# Mutating an antibody Fv against an alpha-isopropylmalate synthase regulatory domain

The surface covered by the antibody combines helix, strand and loop, with hydrophobic side chains lying among polar and charged ones. It belongs to an alpha-isopropylmalate synthase regulatory domain-containing protein from *Intestinimonas*, of which the sequence may represent one domain. Every structure and binding outcome described here is computed rather than measured.

Target sequence: MDLIKKTRDENWEEEDWCKDRWMLQGYVVNSGSHISATANVSLCYNGDGMETVAFGIGPIEAAFHAIENIVQTGAQLVSYSIRSMSRGMDAQGQVEVQLEHDGNTITGVGLSTDIIEASIKAYLDGVNQILAK

Starting Fv: VH: EVQLVESGGGVVQPGGSLRLSCVASGFSFNVYTMNWVRQAPGKGLEWVAFVSGLDNLKYYAESVRGRFTISRDDSKNTVFLQMDSLRPEDTAIYYCAKFGPWLITSPGSRNFDHWGQGTLVTVSS VL: QSALTQPASVSGSPGQSITISCTGTSSDVGGLGSVSWYRQHPGEAPKAIIFDTSKRQSGISNRFSGSKFGNTASLTISGLQAEDEADYYCAAFVNPDRYLFGGGTKVTVL

This is the structural model for those sequences.
């Protein structure tokens, strides 16, 4: 069992927390040897919670499938990279994804001390940029 | 255009080693699962190994487990197959193949949508 | 579990329909499993035809269709043409960590 985690963006008031954007409410990933990974992802959009589970070869793949099953942008994941943003014992990782949608490439960015969470946030950042247009 | 170009094949004695390379272009290599698939002369296709892009997980066919090692270098768009303790039954054309796009619901995205032309490995005395 | 079962050969006349079967188990072809199909002309690398059991790869004629029932997948080629003469392989991902091919079917156009 990797992580059991549920999050909410701490800078938003409850009524405006996920206004006109997808925000991560929580997630659970499960992975191991010789078993499919799963990701249970809970998202919020305009106050409405949506949750689903998906499989993947690994937990990041599973999480991205779960997000896309909810948001259904039809975007193509074309790049994924990881970089450390800070130093010391509380170092954060930065994930950058590039999504291709309608001939445009969009870069989503996520930050967290947990690479799974950073990856989900990066994907959602890209999704939200697609939807803002 | 997607292109996969294998190299590193050759003739080697039983117990020897070879390292195959597959250089990819025309797609975002680092997000795709890459595979090696082999075909012995006059025989069918046999999956050998894959390495996932996002999670960097590696899996092997039982016939090669412990002898072959798959790896990738995303900065060079290259997937490798290190083959050790080679046996005559490893003689085959080795193809590099990629899984399909990410946005197709699994398991359908786990197909070999593009293949290289292969590199021949011959294991004989 | 070394291979999926396909007939060794199938033949048909131009314009006819043929079907190639691919039999596995509930761990690969059956249940939630998905099947892909590949065509290989002599001396060439395999080329993807069908993925996710029934979806055609880009550029593949609608004469090709795939389906499954129980633990058996099928590739159907309608309107058989001379260029369809090739070897055909089915394949299935065995969750979470293996991929199996069928033994291959030689299609002959009479």
């Amino acid at each position: 069992m990797d992580l059991i985690k549920k999050t909410r963006d701490e800078n938003w008031e409850e009524e405006d927390w996920c206004k006109d954007r997808w925000m991560l409410q929580g997630y659970v990933v499960n992975s191991g040897s010789h078993i499919s990974a799963t990701a249970n992802v809970s998202l919020c959009y305009n106050g409405d919670g949506m949750e689903t589970v998906a499989f993947g070869i690994g937990p990041i793949e599973a999480a991205f499938h779960a997000i896309e099953n909810i948001v259904q942008t039809g975007a193509q994941l074309v790049s994924y990279s990881i970089r450390s943003m800070s130093r010391g014992m509380d170092a954060q990782g930065q994930v950058e994804v590039q999504l291709e949608h309608d001939g445009n490439t969009i870069t989503g960015v996520g930050l967290s001390t947990d690479i799974i969470e950073a990856s989900i946030k990066a994907y959602l950042d890209g999704v939200n940029q697609i939807l803002a247009k | 255009e997607v292109q996969l170009v294998e190299s590193g094949g050759g003739v080697v004695q039983p117990g020897g080693s070879l390292r195959l390379s597959c250089v990819a272009s025309g797609f975002s290599f680092n997000v795709y699962t890459m595979n090696w698939v082999r075909q012995a002369p006059g025989k069918g296709l046999e999956w050998v190994a894959f390495v996932s892009g996002l999670d960097n997980l590696k899996y092997y066919a039982e016939s090669v487990r412990g002898r072959f090692t798959i790896s990738r270098d995303d900065s060079k768009n290259t997937v490798f197959l290190q083959m050790d303790s080679l046996r005559p039954e490893d003689t085959a054309i080795y193809y590099c193949a990629k899984f399909g796009p990410w946005l197709i619901t699994s398991p359908g995205s786990r197909n070999f949508d593009h293949w290289g032309q292969g590199t021949l490995v011959t294991v004989s005395s | 579990q070394s291979a999926l079962t396909q007939p060794a050969s199938v033949s048909g006349s131009p314009g006819q329909s043929i079907t190639i079967s691919c039999t596995g188990t509930s761990s690969d072809v059956g249940g939630l499993g998905s099947v892909s199909w590949y065509r290989q002309h002599p001396g060439e690398a395999p080329k993807a035809i069908i993925f996710d059991t029934s979806k055609r790869q880009s550029g593949i004629s609608n004469r090709f269709s795939g389906s499954k029932f129980g633990n058996t997948a099928s590739l159907t080629i309608s309107g058989l043409q001379a260029e369809d003469e090739a070897d055909y392989y089915c394949a299935a991902f065995v969750n979470p960590d293996r991929y199996l091919f069928g033994g291959g079917t030689k299609v002959t156009v009479l």

Numbering is sequential along each chain. Each mutant is built from and compared with the reference, the best design so far, which is initially the starting Fv.

## Heavy-chain D55L + S109I

With heavy-chain D55L + S109I, predicted affinity falls sharply. In the reference, D55 of CDR-H2 lies against target G58, P59 and I60 and hydrogen-bonds to the backbone of I60 and E61, while S109 of CDR-H3 has no steady contact. The mutant cannot be placed reliably on the target. Leucine cannot accept those hydrogen bonds, a plausible cause, although S109I may contribute.

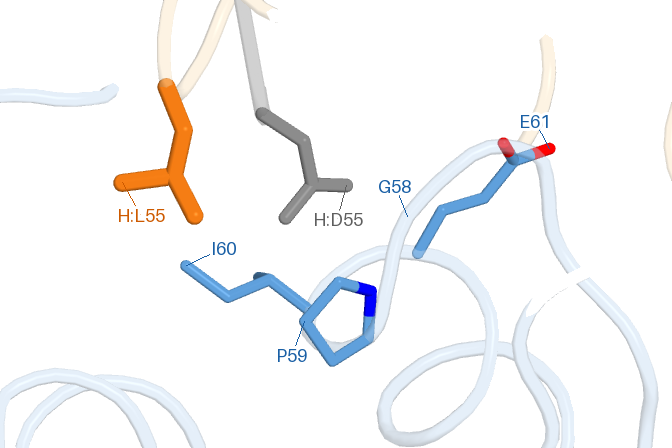
Heavy-chain D55L beside target G58, P59, I60 and E61, with the old side chain gray, the new one orange and target residues blue. The close-ups each come from a single predicted structure, whose polar contacts are dashed; the text goes by what most predictions agree on, which may be fewer bonds.

## Heavy-chain L54T + light-chain P96K

The modelled interaction gets much weaker with heavy-chain L54T + light-chain P96K. L54 of CDR-H2 normally fills a largely hydrophobic patch formed by target I60, E61, F64, L77 and Y80, and P96 of CDR-L3 rests on target H34, I35 and S36. No dependable binding mode emerges. Threonine may be too small and polar for the patch, or lysine's charge may suit the loop poorly.

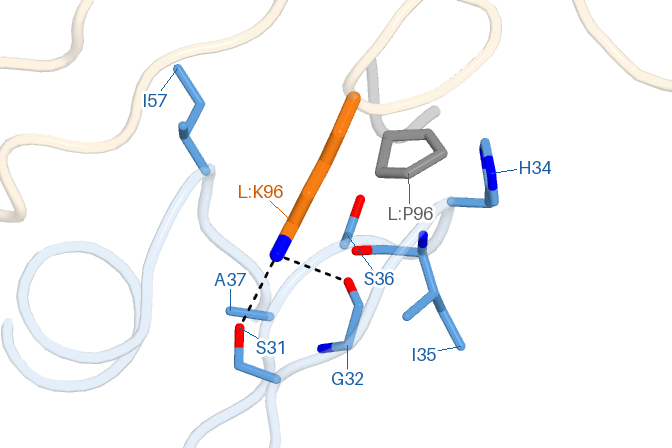
Light-chain P96K near target H34, I35, S36 and I57.

## Heavy-chain D55W + L57I

Heavy-chain D55W + L57I makes predicted affinity fall steeply, leaving the pose uncertain. In CDR-H2, L57 had rested against target I57, and isoleucine keeps its hydrophobic character. Tryptophan, which replaces the small hydrogen-bond acceptor at 55 with a bulky ring, is the likelier cause.

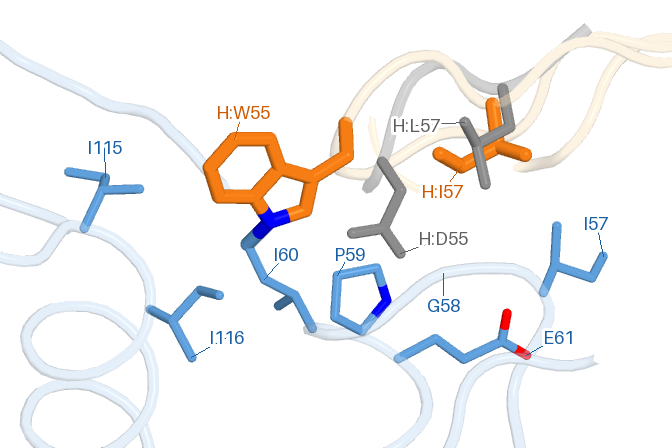
Heavy-chain D55W + L57I beside target I57, G58, P59, I60 and E61.

## Heavy-chain P101Y + R110M

Predicted affinity is essentially unchanged by heavy-chain P101Y + R110M, and the reference stays. In CDR-H3, tyrosine only grazes target Q76, as proline did. Methionine exchanges the salt bridge to target E61 for contact with target I57, and heavy-chain W102 also loses E61. The salt bridge may be dispensable, or the new hydrophobic contact may compensate.

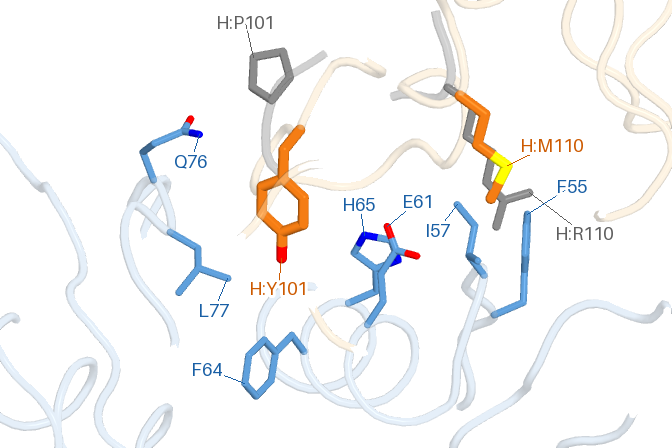
Heavy-chain P101Y + R110M with target residues including I57, E61 and Q76.

## Heavy-chain S52Y + light-chain D97Q

Under heavy-chain S52Y + light-chain D97Q, the modelled interaction gets weaker. Y52 of CDR-H2 settles against target I57, which serine hardly reached. Q97 of CDR-L3 also meets I57 and hydrogen-bonds to target S36, where aspartate bonded to target H34. Additional contact does not help here, perhaps because the histidine bond is worth more.

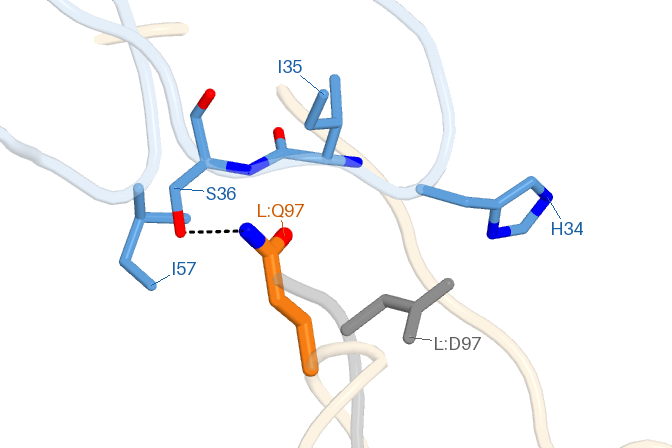
Light-chain D97Q beside target H34, I35, S36 and I57.

## Heavy-chain D55N + F99S

Heavy-chain D55N + F99S brings a large fall in predicted affinity, with no trustworthy pose. F99 of CDR-H3 had only brushed target I57. Asparagine resembles D55 in shape but lacks its charge. Since target I60 and E61 lie near the start of a helix, where backbone NH groups favor a carboxylate, the charge may matter, though F99S could also be responsible.

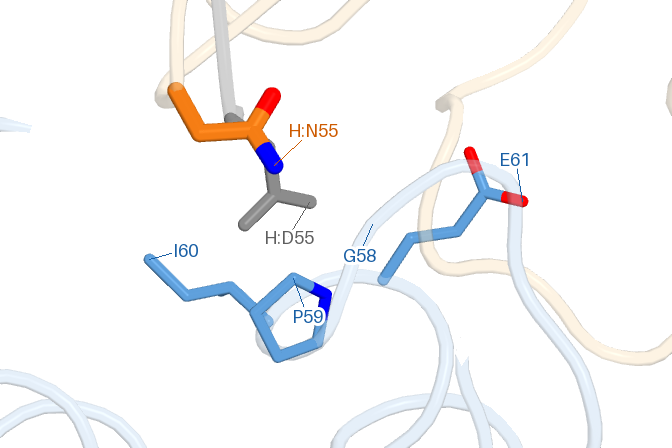
Heavy-chain D55N, laid onto the earlier design's pose, with target G58, P59, I60 and E61.

## Heavy-chain G100D + light-chain P96I

With heavy-chain G100D + light-chain P96I, predicted affinity rises, and this mutant becomes the reference. Neither residue at 100 in CDR-H3 holds a steady contact. Light-chain I96 keeps target H34 and I35 and trades S36 for I57, while heavy-chain T33 and P107 gain target I57 and F55, respectively. A branched aliphatic side chain plausibly suits the target's isoleucines, but D100 could act through loop shape.

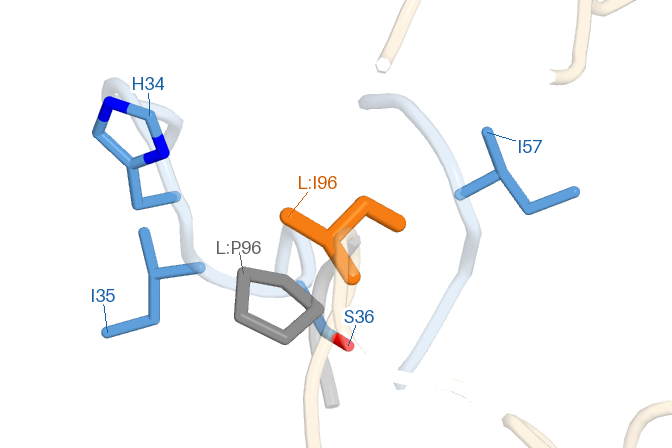
Light-chain P96I beside target H34, I35, S36 and I57.

## Heavy-chain L103I + light-chain N95P

The modelled interaction weakens with heavy-chain L103I + light-chain N95P. L103 of CDR-H3 has no steady contact in this reference, whereas isoleucine reaches target E68 and Q76, and heavy-chain Y32 gains a hydrogen bond to Q76. Position 95 of CDR-L3 stays marginal, shifting from target H34 to I35 and S36. Its neighbor I96, however, loses target I35 and I57, suggesting that proline distorts the loop.

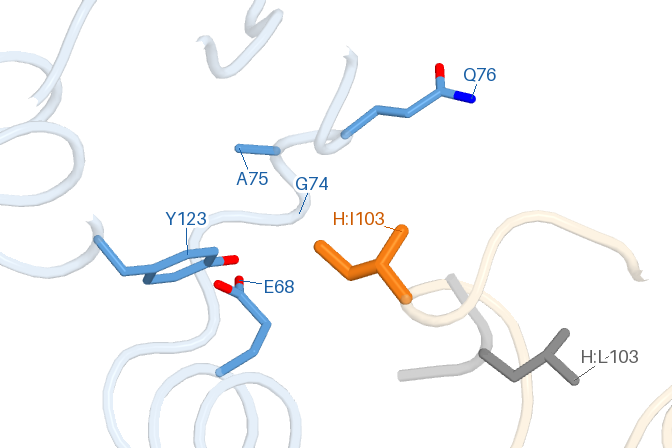
Heavy-chain L103I with target E68, Q76 and nearby residues.

## Heavy-chain G53A + I104L

Heavy-chain G53A + I104L strengthens the modelled interaction, and both mutations are carried forward. Position 53 of CDR-H2 makes no steady contact either way, but L104 of CDR-H3 meets target H65, where isoleucine had no regular partner. Heavy-chain Y32 gains a hydrogen bond to target Q76 and the P101 backbone one to H65, while heavy-chain R110 loses target I57. Leucine may fit the helix face better, or alanine may steady its own loop.

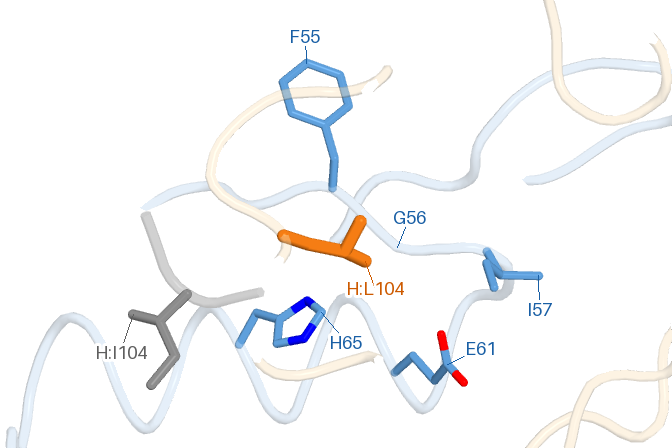
Heavy-chain I104L near target I57, E61 and H65, with the old binder laid onto the new pose.

## Heavy-chain F99N + P101G

Predicted affinity rises greatly with heavy-chain F99N + P101G, which becomes the reference. F99 had contacted target I57 and the P101 backbone had bonded to target H65, yet neither replacement has a steady contact. Elsewhere, heavy-chain N30 gains a hydrogen bond to target S79, and heavy-chain V31 and Y59 meet target Y80 and H34, respectively. Heavy-chain Y32, T33 and W102 lose their respective links to target Q76, I57 and H65. Local contacts do not explain the gain; a more flexible CDR-H3 may let the Fv seat differently.

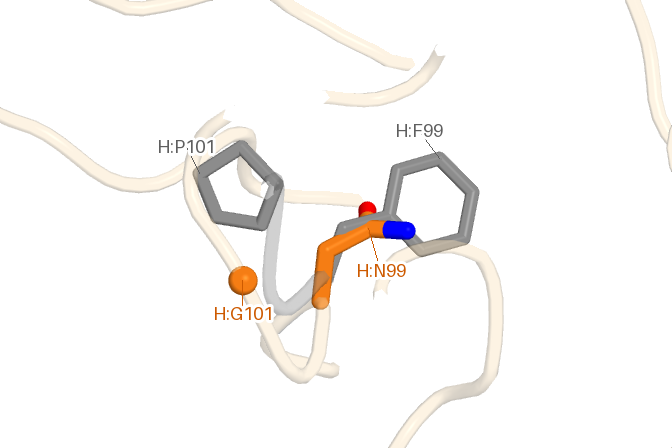
Heavy-chain F99N + P101G, with the old binder laid onto the new pose and no target residue close enough to draw.

## Heavy-chain N30F + light-chain I96Y

Heavy-chain N30F + light-chain I96Y leaves the modelled interaction much weaker. Phenylalanine in CDR-H1 touches target S79 but cannot reproduce asparagine's hydrogen bonds to it and to the Y80 backbone. Light-chain Y96 shifts from target H34 and I35 to I35 and S36. Heavy-chain V31 loses target Y80, and heavy-chain T105 its backbone bond to target E61. Either ring may be too bulky for its site.

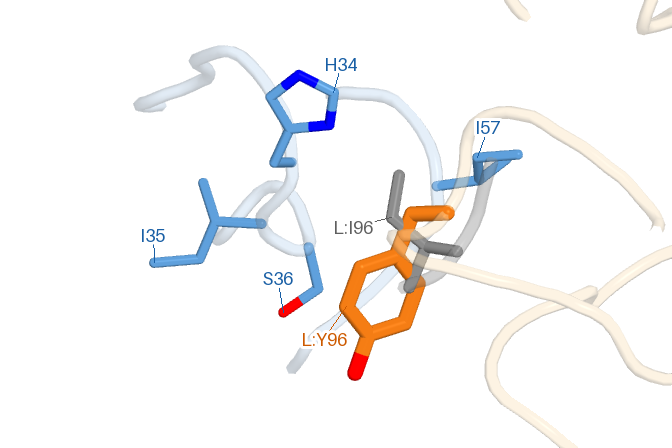
Light-chain I96Y beside target H34, I35, S36 and I57.

## Heavy-chain T105S + light-chain I96N

Predicted affinity falls with heavy-chain T105S + light-chain I96N. T105 of CDR-H3 lies against target F55 and G56, bonding to the F55 backbone and, through its own backbone, to target E61. Serine holds none of these steadily, perhaps for want of the methyl group.

Light-chain N96 leaves target H34, touches I35, S36 and I57, and bonds to both isoleucines' backbones. Light-chain N95 gains target H34 and I35, and heavy-chain R110 forms a salt bridge with target E61. These gains apparently cannot offset the losses, which include heavy-chain N30 and V31 at target Y80 and heavy-chain Y59's bond to H34.

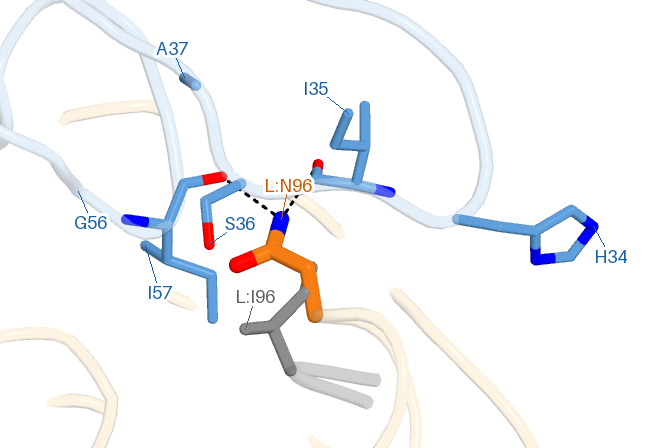
Light-chain I96N with target residues including H34, I35, S36 and I57.

## Heavy-chain L54N + T105S

For heavy-chain L54N + T105S, the modelled interaction is far weaker and the pose unresolved. Asparagine puts an amide where leucine covered target I60, F64, L77 and Y80. Because T105S still allowed a pose in the preceding mutant, L54N is the likelier cause of its loss, consistent with the mutant carrying L54T.

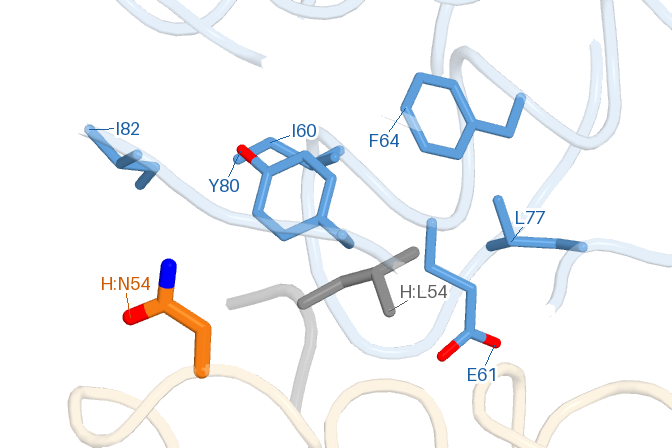
Heavy-chain L54N, laid onto the earlier design's pose, with target I60, E61, F64, L77, Y80 and I82.

## Heavy-chain L57D + light-chain I96P

Heavy-chain L57D + light-chain I96P causes predicted affinity to fall markedly. Aspartate only skims target I57, G58 and P59, where leucine sat against I57, and proline trades target H34 for S36. Heavy-chain W102 gains target H65 and light-chain F93 gains I57, but heavy-chain N30, Y59 and L103 lose their respective links to target S79, the H34 backbone and E61. Placing a charge beside hydrophobic I57 is probably costly, and the reversion to proline may add to it.

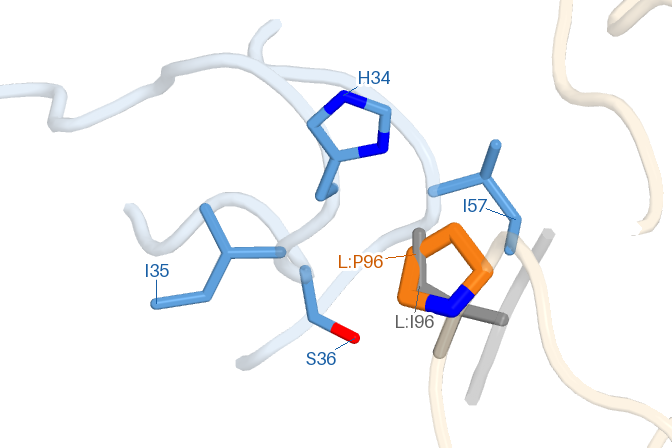
Light-chain I96P beside target H34, I35, S36 and I57.

## The resulting design

The best design carries heavy-chain G53A + F99N + G100D + P101G + I104L and light-chain P96I. Its predicted affinity is far above that of the starting Fv, and its interface is modelled with confidence.

Final Fv: VH: EVQLVESGGGVVQPGGSLRLSCVASGFSFNVYTMNWVRQAPGKGLEWVAFVSALDNLKYYAESVRGRFTISRDDSKNTVFLQMDSLRPEDTAIYYCAKNDGWLLTSPGSRNFDHWGQGTLVTVSS VL: QSALTQPASVSGSPGQSITISCTGTSSDVGGLGSVSWYRQHPGEAPKAIIFDTSKRQSGISNRFSGSKFGNTASLTISGLQAEDEADYYCAAFVNIDRYLFGGGTKVTVL

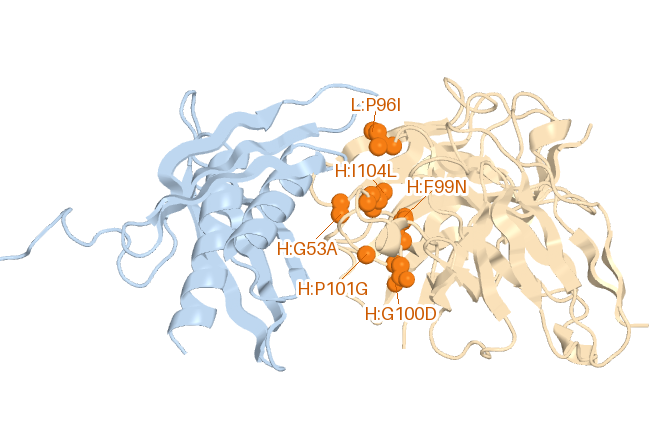
The final complex, with the target pale blue, the binder pale orange and side chains that differ from the start shown as orange spheres.

## What this target asks of a binder

All mutations were made in pairs, so preferences at individual positions are inferences. The predictions favor a hydrophobic heavy-chain L54 in the patch around target I60, F64, L77 and Y80, with D55 accepting backbone hydrogen bonds at the helix start despite the like charge of target E61. Along the target strand from V78 to Y80, they favor the small polar heavy-chain S28 and N30 beside the aliphatic V31.

In CDR-H3, W102, L103 and L104 cover the target helix and I57, while T105 secures target F55. Asparagine at 99 and glycine at 101 are favored together, despite lacking steady contacts. Target I57 appears to suit aliphatic heavy-chain L57, and the target's H34 loop suits light-chain I96, with hydrogen bonds from light-chain D97 and heavy-chain Y59.

The predictions argue against polar residues at heavy-chain 54, replacement of D55, an acid at heavy-chain 57, and aromatic rings at heavy-chain 30 and light-chain 96. New contacts at a mutated site are a poor guide when established ones are lost elsewhere.